# Side-chain substitutions in a nanobody against a cyclic nucleotide-binding domain protein

The target is a cyclic nucleotide-binding domain-containing protein from Echinostomatoidea, possibly a single domain of it.

Target sequence: MNGAVLKEYDYEPENNDNNTLYKAGKPSFTATLILQGHILVELSAEQLQFEAGAFMFFGETIFASINNLLPKLPLNWNITELLEIVGDAISFVPDYTVTLQSTVQCLEITGEHYLVARYLTECIMREPSPDTNAWLGQSNYFLEAWEARHNTNIGTAVKTNHFQRELVDPTVHDDP

Starting nanobody, numbered sequentially along the chain: EVQLVESGGGLVQAGGSLRLSCVASGITIGNLIMAWYRQPPGNERDWVATISRRAALYADSVKGRFTVSRDNAKNTLYLQMNSLEPEDTATYYCWDLLNSIWGQGTLVTVSS

In silico complex, binder last:
């Protein structure tokens, strides 16, 4: 029931568009923690670039935006209503470009996924209303919809010894 | 300075209608997430409605009776309130969600 999704991206030297994790100026809804592999980071405004790897973290500003938003929301919206109202307001526009230099393994979380996980946490942590079944029903609906959308969890990586499981199994790389 | 100013409140008979306005200055509201709240006498503020660029949501107690809208040319948020009931008596506030800015409120009294 974790929000982060373990991903592996193959380096494709003949298709540079598939090697781009972030493009400066292009809105993104995803935060990414690099676990293994090599990337190139370009800071166009500073005219700098550098290679980096494990434990680089990108897109974290989404979390700050969502954390600032949550206390201001009514906690009686269902997840569909939540996403209809605020789903686009939590994107960010990176001022950096990140491209693969090798096969990369990472953890990804979308702003939508983080928002919904935090919203459910707030709903669970407040004092239960007299209609606890409706409140739990909203939580169950979200978890089911989230799992259907994202189709992966961290439990698989843990069972096979962290980040070495499935590096050679193409089915783990299925559509992101 | 950013300000939100509500108007349009007053005394109305049950079953009647009112249209509240919230005029913004110092900010442009067209893409903001804006909301209406109300505070019944002696009670806490309750959420009424929220509008974003793409959608509007309503509290169950007002669905079908109230409509939130905005006019970007006038930089104004509206709340159309129909089929008013005495339980709708409250001071109504508009709110800019992301900047956490409240208006001063406008009183609506619904008499039986």
């Amino acid at each position: 029931m974790n929000g982060a999704v373990l991903k592996e991206y193959d380096y494709e030297p003949e298709n540079n568009d598939n090697n781009t994790l972030y493009k400066a100026g292009k809105p993104s809804f995803t935060a990414t923690l690099i676990l293994q592999g090599h990337i190139l980071v370009e800071l166009s405004a500073e005219q700098l670039q550098f290679e980096a790897g494990a434990f680089m973290f990108f897109g974290e500003t989404i979390f700050a935006s969502i954390n600032n938003l949550l206390p201001k929301l009514p906690l009686n919206w269902n997840i569909t209503e939540l996403l209809e109202i605020v789903g686009d307001a939590i994107s960010f526009v990176p001022d950096y470009t990140v491209t693969l230099q090798s096969t990369v393994q990472c953890l990804e979380i979308t702003g939508e996924h983080y928002l919904v996980a935090r919203y459910l946490t707030e709903c669970i942590m407040r004092e239960p209303s007299p209609d606890t079944n409706a409140w739990l029903g909203q939580s169950n609906y979200f978890l089911e919809a989230w799992e259907a959308r994202h189709n992966t969890n961290i439990g698989t990586a843990v069972k096979t010894n962290h980040f070495q499981r499935e590096l050679v199994d193409p089915t783990v790389h299925d559509d992101p | 300075e950013v300000q939100l100013v509500e108007s349009g409140g007053g005394l109305v008979q049950a079953g009647g209608s009112l249209r509240l306005s919230c005029v913004a200055s110092g900010i442009t509201i067209g893409n903001l997430i804006m909301a209406w709240y109300r505070q019944p006498p002696g009670n806490e503020r309750d959420w009424v409605a929220t509008i974003s660029r793409r959608a509007a949501l309503y509290a169950d107690s007002v669905k079908g009776r109230f409509t939130v809208s905005r006019d970007n040319a006038k930089n104004t948020l509206y709340l159309q309130m129909n089929s008013l009931e005495p339980e709708d008596t409250a001071t109504y506030y508009c709110w800019d969600l992301l900047n956490s800015i409240w208006g001063q409120g406008t009183l609506v009294t619904v008499s039986s």

All structures and binding outcomes described here are computed rather than measured.

## S52D

What happens when S52, in the nanobody's CDR2, becomes aspartate?

Prediction: Affinity decreases. In the starting design, our first template, S52 rests against target I85 and hydrogen-bonds to its backbone. The mutant cannot be placed reliably, so its contacts are unknown. A carboxylate may be unwelcome beside target E84 and D88, and it cannot donate a hydrogen bond as serine can.

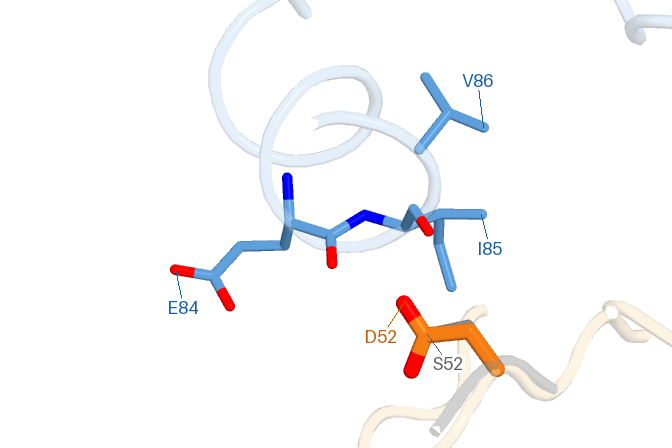
S52D overlaid on the template's pose near target E84, I85 and V86, with the old side chain gray, the new one orange and target residues blue. Dashes in these pictures mark polar contacts in a single prediction; the text goes by what most predictions agree on, which may be fewer bonds.

## L98D

How does aspartate fare in place of L98, in CDR3?

Prediction: The mutant is a better predicted binder. L98 makes a backbone hydrogen bond to target K72, whereas D98 only grazes N68 and K72. Elsewhere, nanobody I33 gains contact with target I85. A negative charge near the lysine may help, but no salt bridge appears, and the contacts do not fully explain the gain. L98D joins the template.

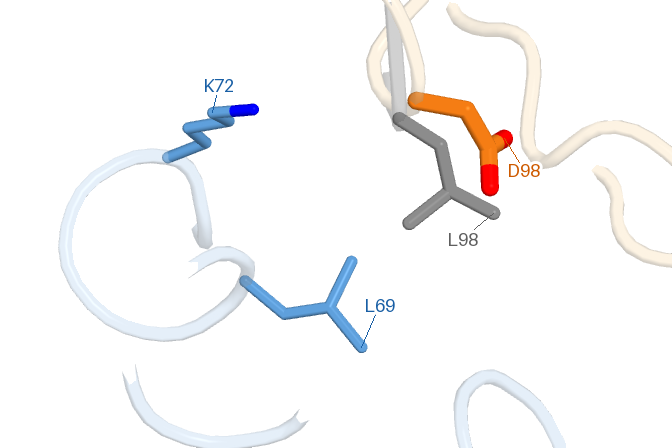
L98D with target L69 and K72.

## R54K

Does it matter whether CDR2 position 54 holds arginine or lysine?

Prediction: Affinity is essentially unchanged. R54 touches target G87 and forms a salt bridge with D88. Lysine gives up the G87 contact but keeps the bridge, suggesting that the positive charge matters more than the group carrying it. The template retains R54.

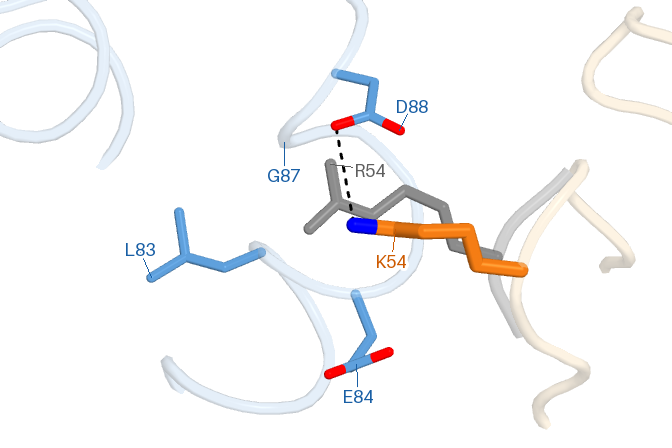
R54K with target L83, E84, G87 and D88.

## T50Y

What follows from exchanging T50, in CDR2, for tyrosine?

Prediction: The substitution is expected to enhance affinity. Threonine lies against target W77 and I85. Tyrosine keeps both contacts and also reaches P74. Aromatic rings pair well with proline and tryptophan, so the larger side chain probably covers this nonpolar patch more completely. The template now carries T50Y and L98D.

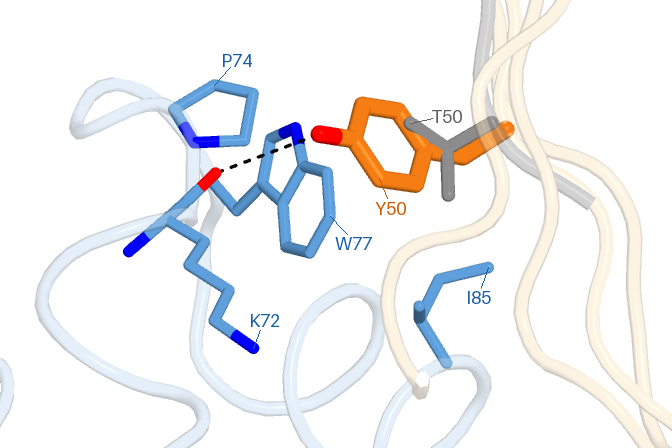
T50Y with target K72, P74, W77 and I85.

## L57F

And if L57, also in CDR2, becomes phenylalanine?

Prediction: The effect on binding is negative. Leucine meets target W77, E81 and I85, while phenylalanine trades W77 for E84. Its neighbors change too: nanobody W47 loses target W77 and Y50 loses I85, although Y50 gains L73 and W95 gains K72. The rigid ring seems to disturb a cluster that leucine fits well, so L57 stays.

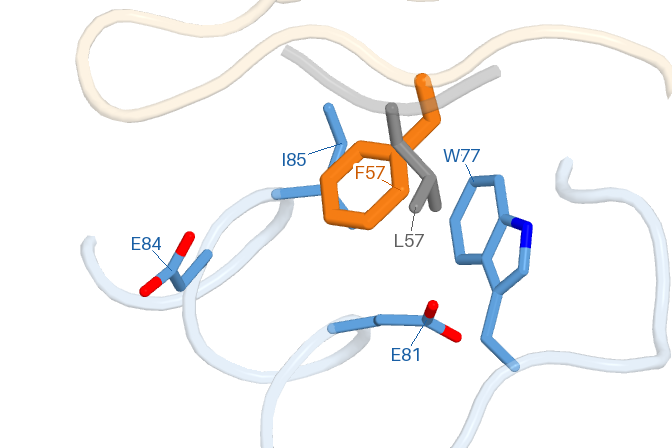
L57F with target W77, E81, E84 and I85.

## I33W

What does tryptophan do in place of I33, in CDR1?

Prediction: Affinity decreases sharply. Isoleucine sits against I85 and V86 on a target helix. Tryptophan loses V86 but touches L69, I85, D88 and A89, and hydrogen-bonds to the I85 backbone. Nanobody W95 gains target K72, while S52 loses its hydrogen bond, which in this template goes to the backbone of target E84. The indole may be too bulky to preserve the original fit, and its new contacts do not compensate. I33 is kept.

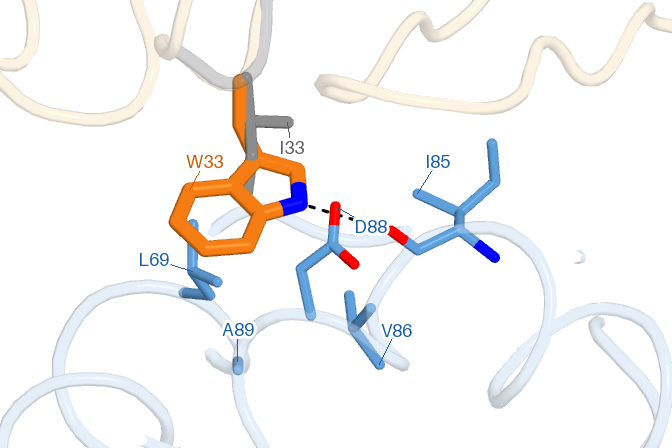
I33W with target L69, I85, V86, D88 and A89, the template overlaid on the mutant's pose.

## S52W

How does the design respond to tryptophan at CDR2 position 52?

Prediction: This mutant is a far poorer predicted binder. Serine fits against target I85 while bonding to the E84 backbone. With tryptophan, no dependable arrangement of the complex emerges. A plausible reading is that a position so close to the helix has no room for a double ring. The template is unchanged.

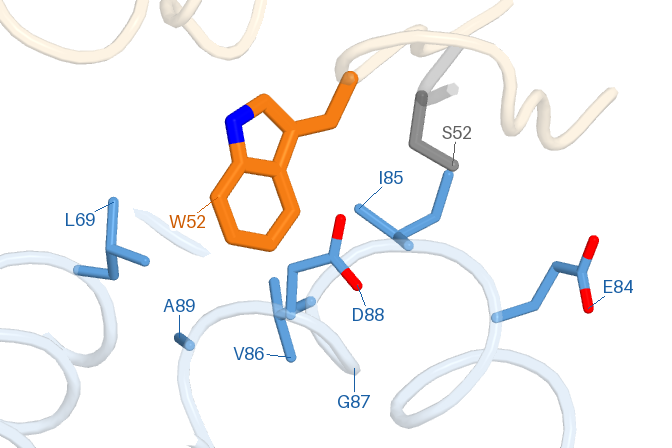
S52W with target L69 and residues E84 through A89.

## I33G

What if I33 in CDR1 becomes glycine?

Prediction: The effect is strongly negative. Glycine has no side chain to replace isoleucine's contacts with target I85 and V86, and the mutant's position on the target is uncertain. Lost hydrophobic contact and a looser backbone could both contribute. Taken with I33W, this suggests that the site prefers a medium-sized nonpolar residue, and I33 remains.

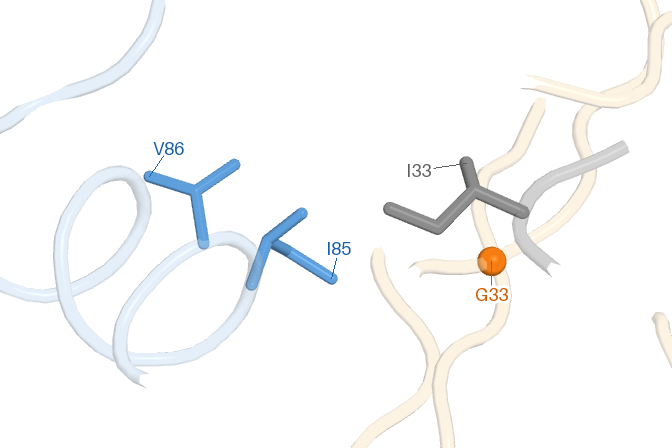
I33G with target I85 and V86.

## L97Y

What comes of replacing L97, in CDR3, with tyrosine?

Prediction: The substitution is expected to reduce affinity greatly. L97 contacts target L69, K72 and L73, and its backbone hydrogen-bonds to K72. Tyrosine retains only L69. The nanobody also shifts on the target, bringing its R54 close to the similarly charged target R149. The ring probably cannot fit where leucine does. The template keeps L97.

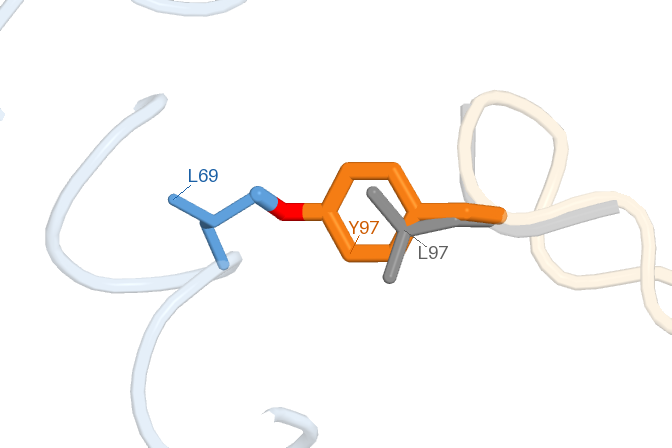
L97Y with target L69, the template overlaid on the mutant's pose.

## Y50R

Where does arginine in place of Y50, in CDR2, take the design?

Prediction: Affinity decreases steeply. Y50 covers target P74, W77 and I85, whereas the arginine mutant yields no trustworthy model of the complex. Although target E81 and E84 are nearby, the surface this position touches is mostly nonpolar. That may be why it accepts threonine and favors tyrosine but suits a charged group poorly. Y50 is retained.

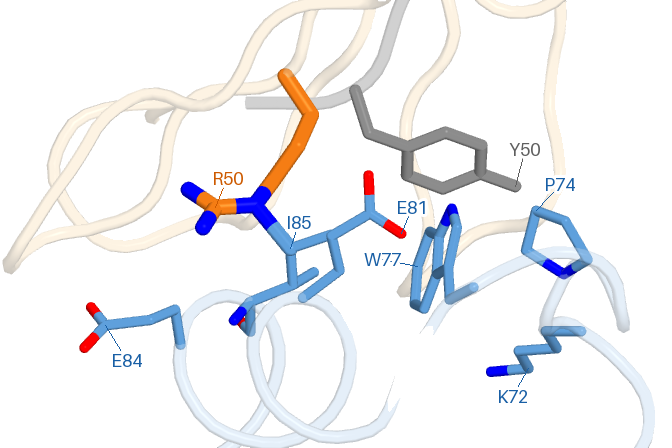
Y50R with target K72, P74, W77, E81, E84 and I85.

## L57G

What is the result of putting glycine at CDR2 position 57?

Prediction: A much poorer predicted binder results. The leucine side chain that spans target W77, E81 and I85 is gone, and the nanobody can no longer be positioned with confidence. Since phenylalanine also lowers predicted affinity, this site appears to need both nonpolar bulk and a suitable shape. The template keeps its leucine.

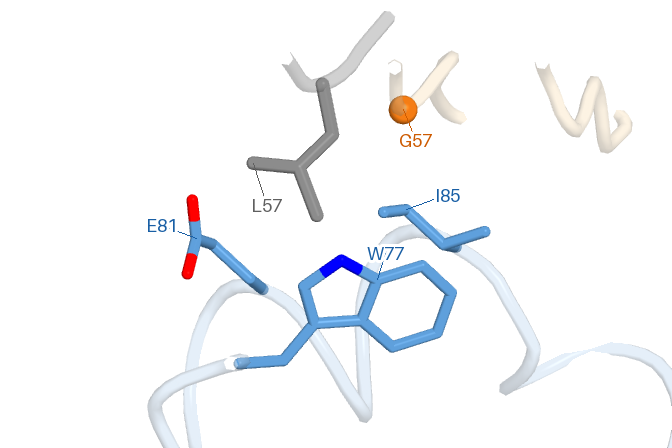
L57G with target W77, E81 and I85.

## S52I

How does isoleucine compare with serine at CDR2 position 52?

Prediction: Affinity decreases. Isoleucine still touches target I85, but it has no hydroxyl to bond with the E84 backbone. The salt bridge between nanobody R54 and target D88 also disappears. The larger, branched side chain may nudge the loop out of place, so the cost could extend beyond the substituted position. S52 stays.

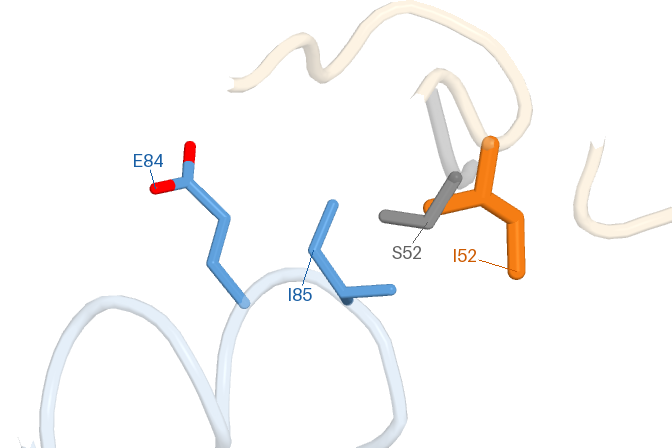
S52I with target E84 and I85.

## S52M

What about methionine, which is unbranched and flexible, at the same position?

Prediction: The effect is negative, and large. Methionine contacts target I85 and D88, but serine's hydrogen bond to E84 and the bridge from nanobody R54 to D88 are again lost. Aspartate, tryptophan, isoleucine and methionine all lower predicted affinity here, which points to a need for a small, neutral hydrogen-bonding group. The template holds on to S52.

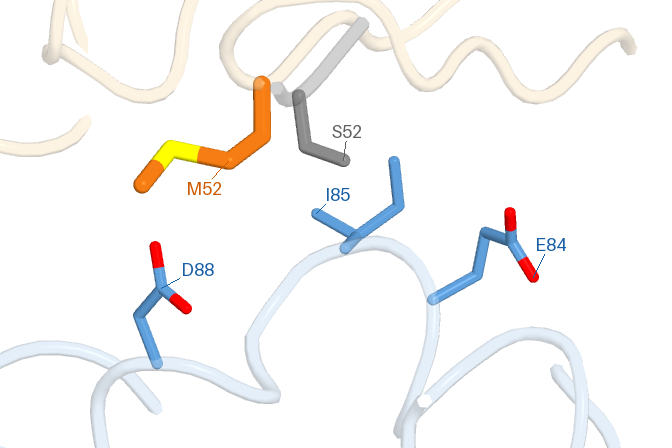
S52M with target E84, I85 and D88.

## S100D

What happens when S100, in CDR3, becomes aspartate?

Prediction: Affinity increases. Serine hydrogen-bonds to target K72, and aspartate lies against that lysine without a defined hydrogen bond or salt bridge. Nanobody W95 gains contact with K72, while L97 loses target L69. These exchanges do not clearly account for the improvement, though, as with L98D, negative charge near K72 may be favorable. S100D joins T50Y and L98D in the template.

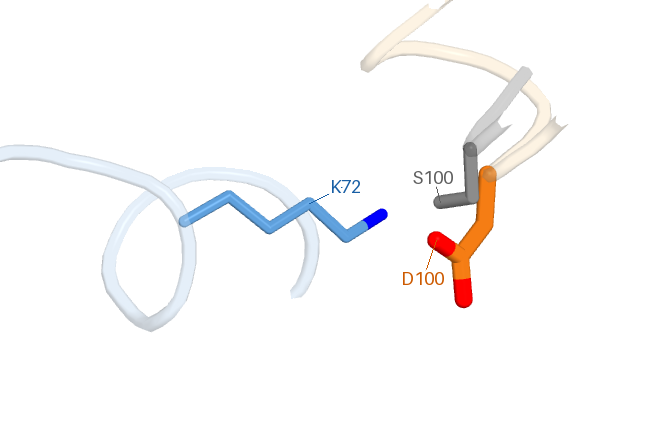
S100D with target K72.

## L97I

Does exchanging leucine for its isomer isoleucine at CDR3 position 97 make a difference?

Prediction: Affinity stays about level. Both residues lie against target K72 and hydrogen-bond to it through the backbone. Moving the branch point seems to be tolerated, whereas the tyrosine ring tested on an earlier template is not. L97 is kept.

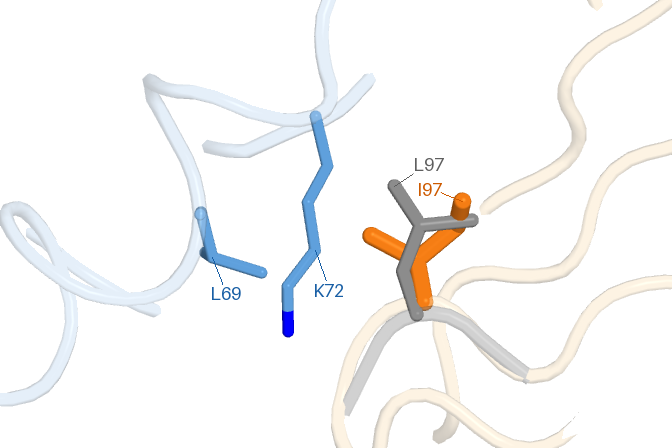
L97I with target L69 and K72, the template overlaid on the mutant's pose.

## The resulting design

The best design combines T50Y, L98D and S100D. It is a far better predicted binder than the starting nanobody, although its modelled interface carries only moderate confidence. In this model, Y50 also hydrogen-bonds to the backbone of target K72, D98 makes a backbone hydrogen bond with target N68, and I33 reaches target L69.

Final sequence: EVQLVESGGGLVQAGGSLRLSCVASGITIGNLIMAWYRQPPGNERDWVAYISRRAALYADSVKGRFTVSRDNAKNTLYLQMNSLEPEDTATYYCWDLDNDIWGQGTLVTVSS

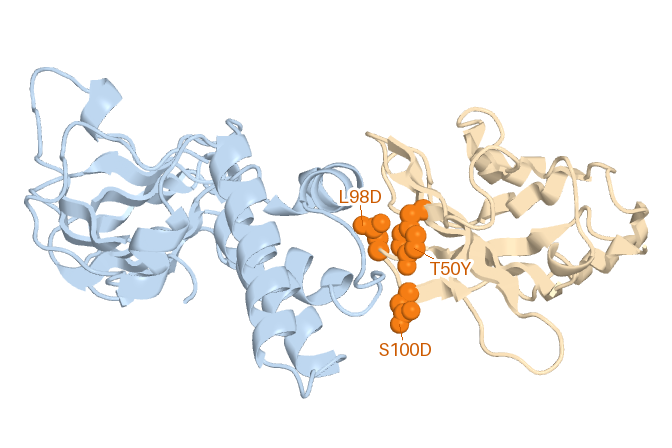
The whole final complex, with the target pale blue, the nanobody pale orange and the side chains that differ from the start shown as orange spheres.

## What does this target want from a binder?

The predictions favor well-fitted nonpolar coverage of target P74, W77, I85 and V86. On the nanobody, that means tyrosine at 50, leucine at 57 and isoleucine at 33. Framework W47 also contacts this patch, though it is untested by substitution.

Along the target helix from E84 to D88, they favor a small serine at nanobody position 52, bonded to the target backbone, with positive charge beside it. Nanobody R53 and R54 both form salt bridges with D88, and lysine serves about equally well at 54.

Around target K72, they favor leucine or isoleucine at nanobody position 97 and aspartates at 98 and 100, with W95 alongside.

The predictions weigh against larger aromatic side chains at nanobody positions 33, 57 and 97, glycine at 33 or 57, arginine at 50, and added bulk or negative charge at 52.